An asparagine on a helix of a bacterial N-acetyltransferase, with glutamates and a leucine close by, marks the site considered here. The binder is a nanobody, varied by single mutations, and each variant is compared with the parent, meaning the best design up to that point. All structures and effects on binding are computed predictions, not measurements.

The target sequence is: MSEHVLKHNQKENKYEFHIDGHIAYITYDNQDGVLHLTHTIVPDALAGKGLAKKLTIAVMNEIELQGLKVQPQCSYIVAFMEKNPEYQHLQG

The starting nanobody is: QLQLVESGGGLVQAGGSLRLSCTASGSVRGMGWFRQGPGKEREFVAYINIQYGILYYADSVKGRFTISRDNAKNTLYLQMNSLKSEDTAVYYCAARQAGGARTLVWGKGTRVTVSS

This is the structural model for those sequences.
């Protein structure tokens, strides 16, 4: 099972996985250290690999590592936070 | 009580390499490195989420540093290549305990000095 490196595209406000020439990503707006997570996009070419979950976990860990907070706005991430209480302390 | 012991810091010429090690005294679900340069805030360097196999690198070290782990020894490594003067810092190991609080536990740090 290959490892995934989380790429932070600061210019476009995206967190990305680059896999086989395709990009799965989460977009955000940064409001004074609270990242409003607006969209979760997994291309059809990468479907069925659990990447939305892995990407969300990667982004939550990144936010924690950076000392930031999150506001989920994307419906996938709202549902994720409800199902995964261990990340709820990150809500700002 | 989780303890983290770093080693491998030292003085190195620009363009050179160093390998840092960090051994954890107990089970962890993630481990990584932060650094604090002179007059700067502590900043993220690299991290591994052990449960999901996710690797994280700061943009400033991507392509030059490689994080890896020896599961049998519960030891994290940071291979630092193509070192630059701006890599000069105290490097801190950090870890998240398995089953514990979500806060990071910190090592005491190991000093890396890159001279030109």
């Amino acid at each position: 099972m290959s490892e995934h490196v989380l790429k932070h595209n600061q210019k476009e406000n995206k967190y990305e996985f680059h896999i086989d020439g395709h990009i799965a990503y989460i977009t955000y707006d940064n409001q004074d250290g609270v990242l409003h997570l607006t969209h979760t996009i997994v291309p059809d070419a990468l479907a069925g690999k659990g990447l939305a979950k892995k990407l969300t976990i990667a982004v939550m860990n990144e936010i924690e590592l950076q000392g930031l907070k999150v506001q989920p706005q994307c419906s996938y991430i709202v549902a994720f936070m409800e199902k995964n209480p261990e990340y709820q302390h990150l809500q700002g | 009580q989780l303890q983290l012991v770093e080693s491998g810091g030292g003085l190195v010429q620009a363009g050179g390499s160093l390998r840092l090690s960090c051994t954890a005294s107990g089970s962890v679900r993630g481990m990584g490195w932060f650094r604090q340069g002179p007059g700067k805030e502590r900043e993220f360097v690299a991290y591994i989420n052990i449960q999901y196999g996710i690797l994280y690198y700061a943009d400033s070290v991507k392509g030059r540093f490689t994080i890896s782990r020896d599961n049998a020894k519960n030891t994290l490594y940071l291979q630092m290549n193509s070192l630059k003067s701006e890599d000069t810092a105290v490097y801190y190991c950090a870890a998240r305990q398995a089953g514990g609080a979500r806060t990071l536990v910190w090592g005491k740090g190991t000093r890396v000095t890159v001279s030109s």

Numbering runs sequentially along each chain and follows no antibody scheme; the asparagine is target N61. The starting nanobody cannot be placed reliably on the target.

G99P puts a rigid proline in the binder's CDR3, replacing a glycine whose contacts are unknown. The resulting nanobody is predicted to bind about as tightly as the parent, and the mutation is not kept. Its placement remains uncertain, so stiffening the loop here has no evident benefit.

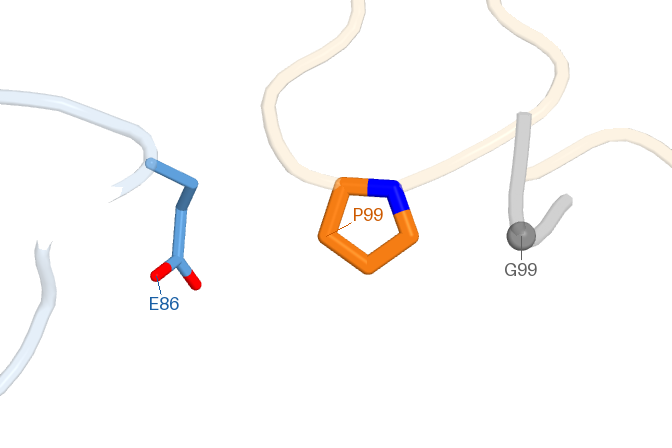
G99P near target E86, with the old binder laid onto the new pose; in close-ups the old side chain is gray, the new one orange and target residues blue. In every panel, a dashed line is a polar contact in that particular model; the text goes by what most predictions agree on, which may be fewer bonds.

Y47K exchanges an aromatic ring just before CDR2, with no assignable partners, for a flexible, positively charged chain. Carrying Y47K, the nanobody is expected to bind worse than the parent, and tyrosine stays. No dependable pose emerges to explain the loss, though lysine may lack a packing surface that the ring supplies.

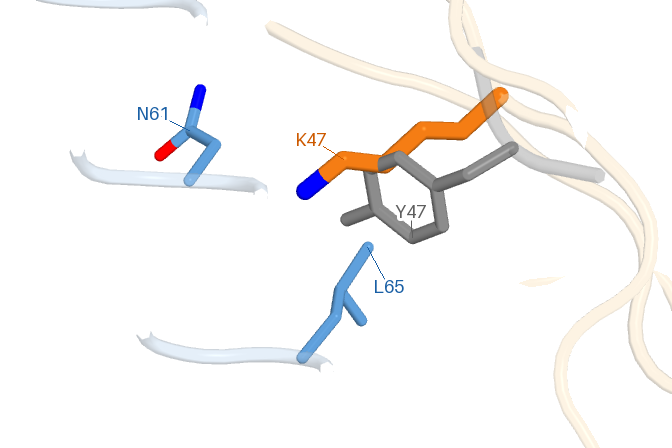
Y47K with target N61 and L65.

Y52D replaces a CDR2 tyrosine, likewise without defined contacts, with a short acidic residue. The variant's predicted affinity sinks below the parent's, and it is set aside. The complex is still too uncertain to show whether the added charge or the missing ring is responsible.

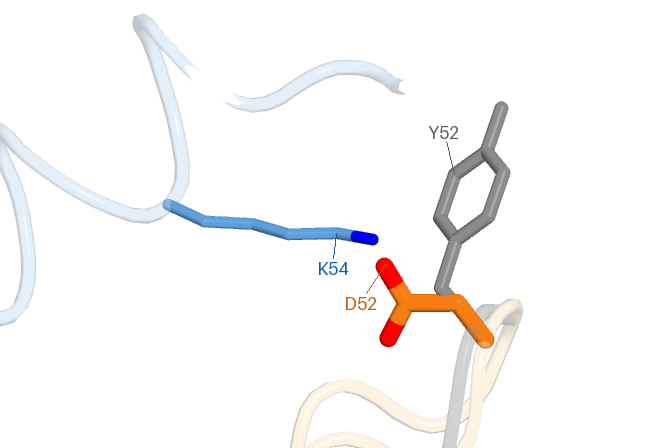
Y52D near target K54, with the old binder laid onto the new pose.

Y52I substitutes a branched hydrocarbon for the same tyrosine. The result is modelled as a looser binder than the parent, again with no settled placement. Since both a charged and a hydrophobic replacement fall short, the retained tyrosine probably offers something particular, such as its size or flat ring.

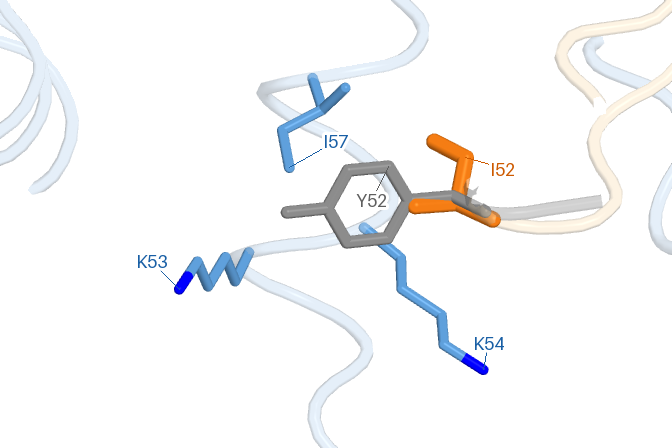
Y52I with target K53, K54 and I57.

I50V shortens a CDR2 isoleucine whose partners are undetermined. With valine, the nanobody is predicted to bind like the parent, which is retained. The pose stays unresolved, and this small trim appears to matter little.

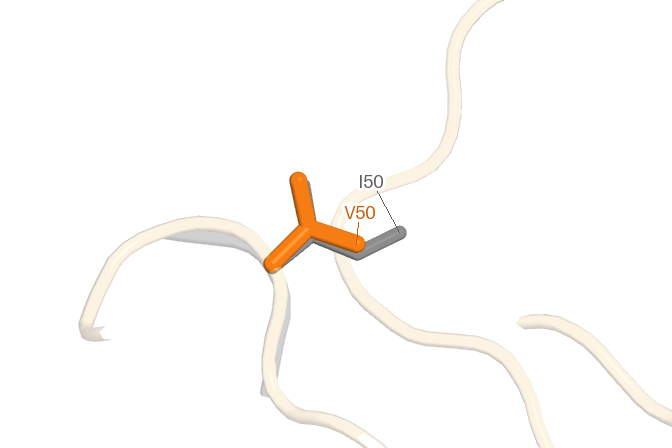
I50V, with no target residue close enough to be drawn.

A101G removes a methyl group from CDR3, at an alanine that cannot be positioned against the target. Computed affinity rises above the parent's, and this variant becomes the new parent. The complex now has a credible pose, although G101 itself makes no lasting contact. Glycine may allow a backbone conformation that presents the neighbouring binder residue R102 to the target.

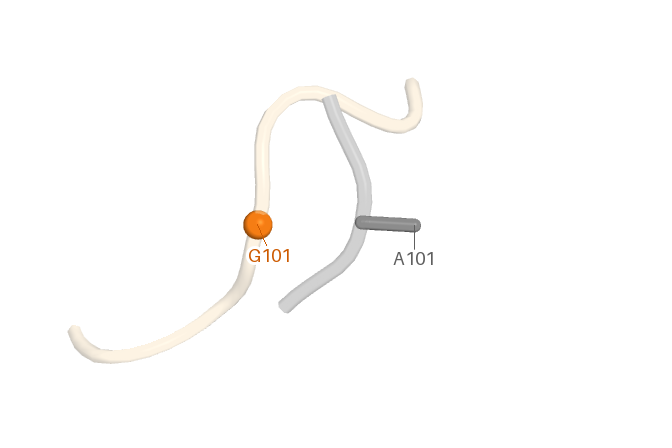
A101G, with no target residue near enough to appear.

R102L replaces that arginine, which hydrogen-bonds to target N61, forms salt bridges with E64 and E86, and lies against these glutamates, Y87 and H89. The resulting nanobody is predicted to be a far looser binder than the parent and is discarded. It can no longer be placed reliably, probably because leucine offers neither charge nor hydrogen bonds to this acidic patch.

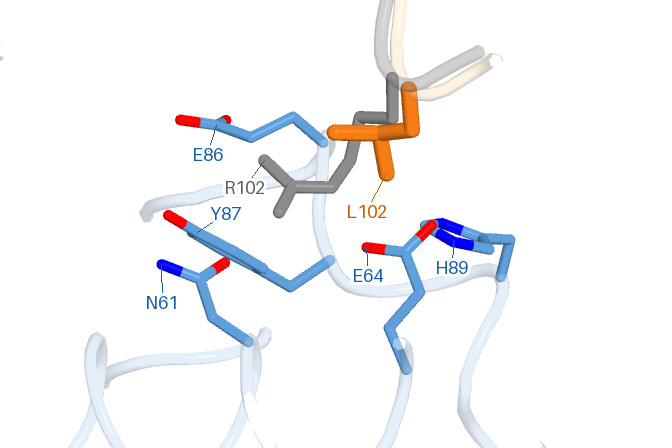
R102L with target N61, E64, E86, Y87 and H89.

G53H adds a side chain to a CDR2 glycine whose backbone hydrogen-bonds to that of target H4. Carrying G53H, the nanobody is expected to bind worse than the parent, so glycine remains. The histidine keeps the backbone bond and meets target M1, but binder F34 leaves target L65, and binder R102 loses its bond to target N61 and its packing against E64. Added bulk may shift the whole nanobody at the expense of distant contacts.

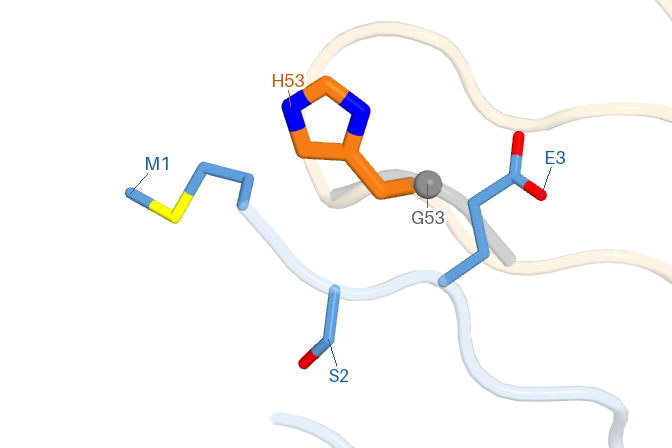
G53H with target M1, S2 and E3.

Q51E converts a CDR2 glutamine that only grazes target M1 into its acidic counterpart. The variant's predicted affinity climbs above the parent's, making A101G+Q51E the parent. E51 has no consistent partner, while binder D59 gains a hydrogen bond to target H8. The benefit therefore seems indirect, perhaps a small adjustment in how the nanobody sits.

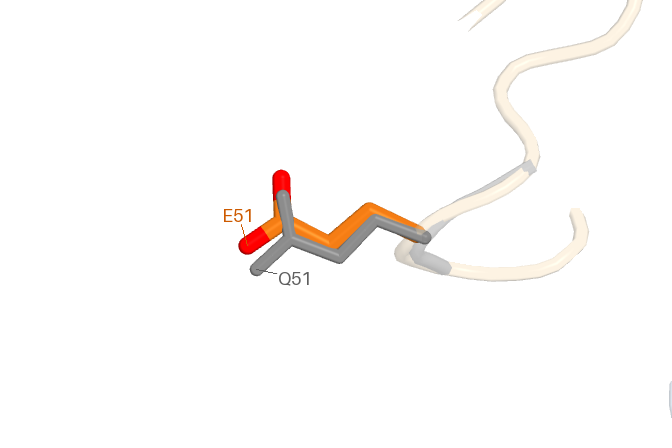
Q51E, with no target residue within drawing range.

R29S removes a CDR1 arginine that forms a salt bridge with target E86. The result is modelled as about as tight a binder as the parent and is not adopted. Serine makes no stable contact. Binder N49 gains a hydrogen bond to target N61, while binder R96 loses its own, and binder D59 and K62 lose theirs to target H8. The salt bridge appears dispensable, possibly because binder R102 also pairs with E86.

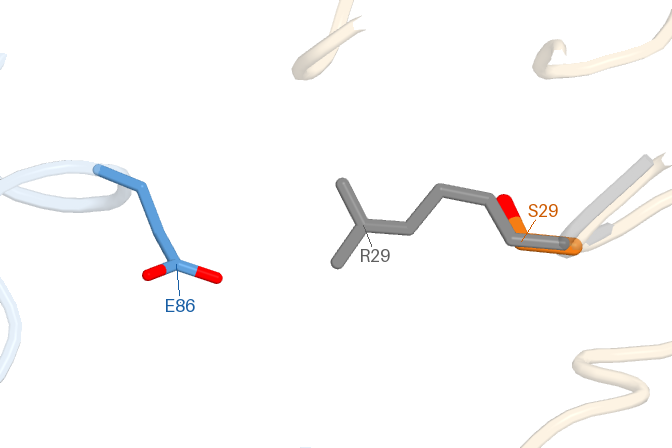
R29S with target E86.

I54W enlarges a CDR2 isoleucine that rests against target F17 and A58. With tryptophan, the nanobody is predicted to bind far worse than the parent, and the mutation is dropped. No trustworthy pose survives, which suggests that this hydrophobic recess cannot accommodate the broad indole ring.

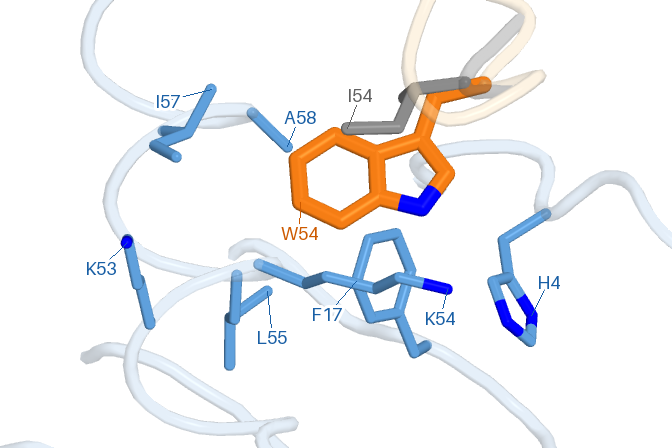
I54W laid onto the earlier design's pose, with target H4, F17, K53, K54, L55, I57 and A58.

N49D places a negative charge at a CDR2 asparagine that lightly brushes target I57. Computed affinity rises far above the parent's, and A101G+Q51E+N49D is carried forward. D49 holds no persistent contact, but binder R102 gains a hydrogen bond to target Y87. That bond hardly explains so large a change; longer-range attraction between a more acidic CDR2 and target K53 and K54 may contribute.

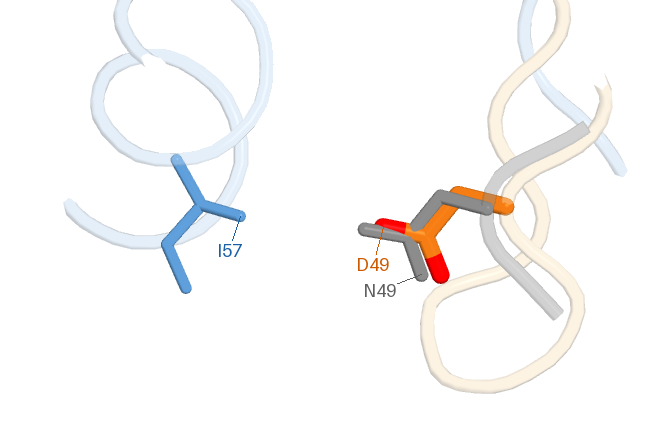
N49D with target I57.

L55I moves the branch point of a binder leucine that touches target V5 and pairs its backbone with those of H4 and L6. The resulting nanobody is expected to bind about as tightly as the parent, which stays in place. Isoleucine preserves these contacts and also reaches target E3. The tolerance is consistent with an interaction made largely through the main chain.

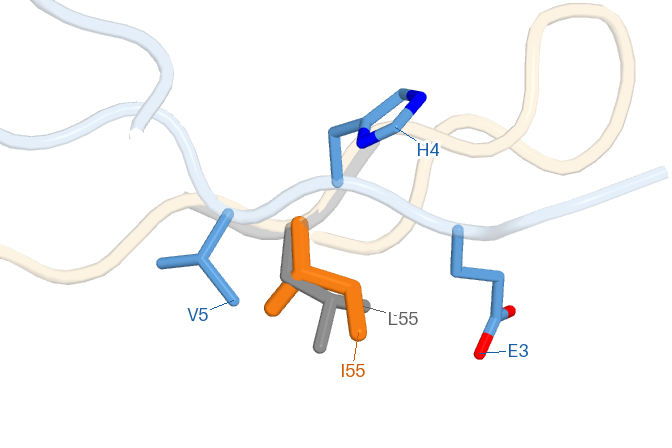
L55I with target E3, H4 and V5.

I54M puts a longer, unbranched chain in place of the binder isoleucine, now nestled against target F17, K54 and A58. Carrying I54M, the nanobody is predicted to bind far worse than the parent and is rejected. Methionine touches the same residues, but binder Y52 loses its backbone hydrogen bond to target K54, and binder L55 and Y56 lose their backbone pairing and packing, respectively, with target L6. New contacts from binder D49 to target N61 and binder R102 to target H89 do not compensate. Taken with I54W, this suggests that isoleucine's compact shape keeps the surrounding segment seated.

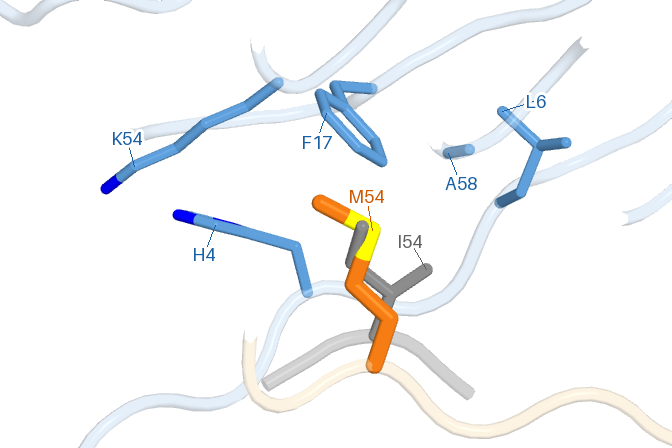
I54M with target H4, L6, F17, K54 and A58.

R102N substitutes a short, neutral amide for the arginine that bridges target E64 and E86 and hydrogen-bonds to N61 and Y87. The variant's modelled affinity falls below the parent's, and arginine is kept. Asparagine hydrogen-bonds to E64 and touches E86 but cannot form salt bridges. Binder D49 gains a bond to target N61, while binder Y52 and I54 lose contacts with target K54 and binder D59 no longer packs against target H8. Polarity alone seems insufficient here.

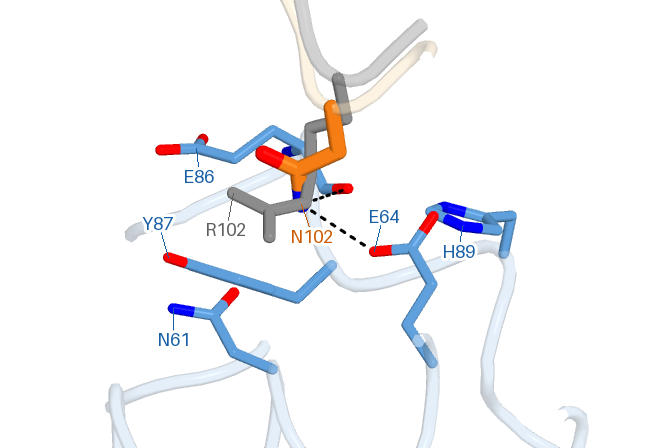
R102N with target N61, E64, E86, Y87 and H89.

T103E introduces an acid at a CDR3 threonine that has no regular contact with the target. The result is predicted to be about as tight a binder as the parent and is not taken forward. Glutamate finds no steady partner either, so this position probably lies outside the working interface.

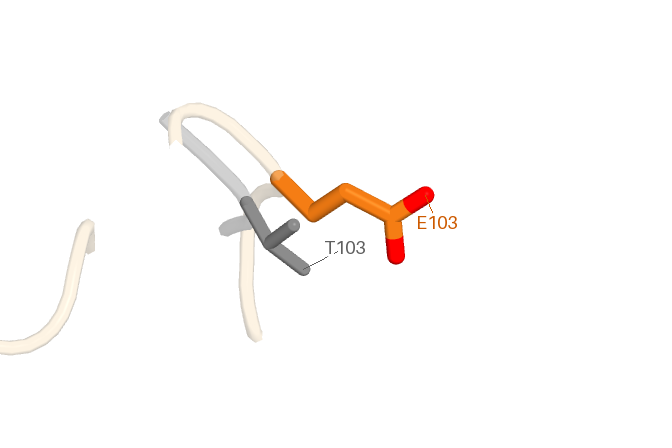
T103E, with no target residue close enough to be shown.

R102K keeps the positive charge of the arginine that engages target N61, E64, E86 and Y87, but changes its tip. With lysine, the nanobody is expected to bind worse than the parent, which is retained. Lysine holds N61 and E64 and touches H89, but gives up E86 and Y87. Hydrogen bonds from binder Y56 to the target A58 backbone and from binder R96 to target N61 disappear, while binder D49 gains one to N61. Alongside the leucine and asparagine variants, this implies that the patch favors arginine's broad guanidinium group, which can serve several partners at once.

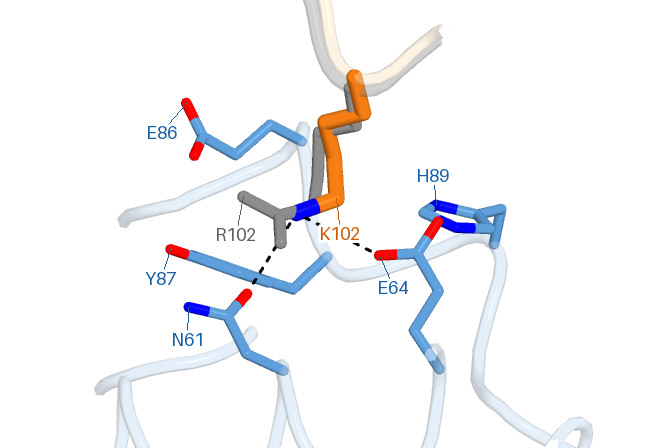
R102K with target N61, E64, E86, Y87 and H89.

R96Q neutralizes a CDR3 arginine that hydrogen-bonds to target N61 and forms a salt bridge with E64. The variant's predicted affinity drops below the parent's, and it is not kept. Glutamine makes no sustained contact. Binder R102 loses its packing against target E64 and its salt bridge with E86, and binder Y56 loses its bond to the target A58 backbone, although binder D49 again bonds to target N61. R96 probably both complements the acidic helix and steadies nearby contacts.

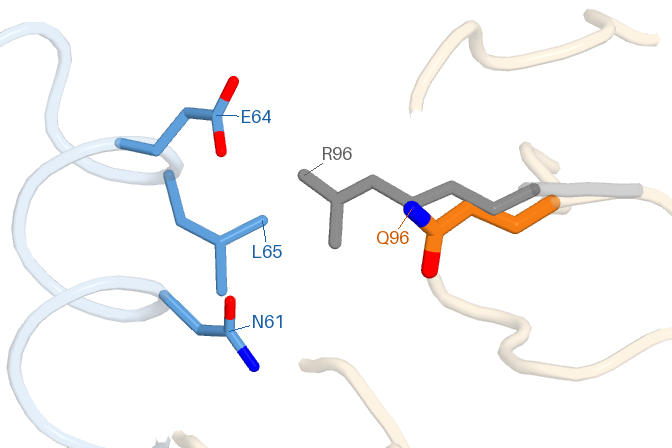
R96Q with target N61, E64 and L65.

The best design overall is N49D+Q51E+A101G, which has a confidently modelled interface and is predicted to bind far better than the starting nanobody.

Its sequence is: QLQLVESGGGLVQAGGSLRLSCTASGSVRGMGWFRQGPGKEREFVAYIDIEYGILYYADSVKGRFTISRDNAKNTLYLQMNSLKSEDTAVYYCAARQAGGGRTLVWGKGTRVTVSS

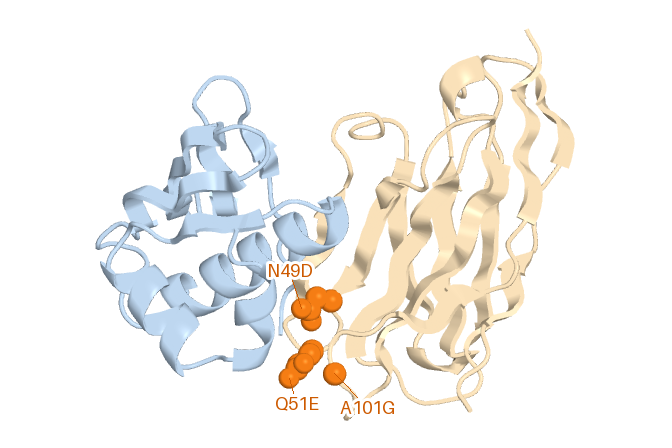
The whole final complex, with the target pale blue, the binder pale orange and the side chains that differ from the start as orange spheres.

Against this target, the predictions favor a binder that pairs its backbone with the N-terminal segment while covering the helix around N61. Binder G53 and L55 supply the pairing with target H4 and L6, and binder Y57 and D59 extend the contact to target V5 and H8. Glycine is preferred to histidine at binder position 53, whereas position 55 accepts leucine or isoleucine. Between them, position 54 calls for a compact isoleucine against target F17, K54 and A58.

Aromatic residues cover the helix: binder Y52 lies on target I57, and binder F34, F44, Y47 and Y56 gather around target L65, with Y56 also hydrogen-bonding to A58 and N61. Of these aromatics, only Y47 and Y52 are tested by mutation, and tyrosine is favored at both. The acidic patch at target E64 and E86 is best met by arginines at binder positions 96 and 102.

The predicted gains come from residues with no steady target contact, namely acids at binder positions 49 and 51 and glycine at 101, so the margins of the interface deserve attention. The predictions argue against adding bulk at binder position 53, lengthening or enlarging the side chain at 54, removing the rings at 47 and 52, and replacing R96 or R102, the latter even with lysine.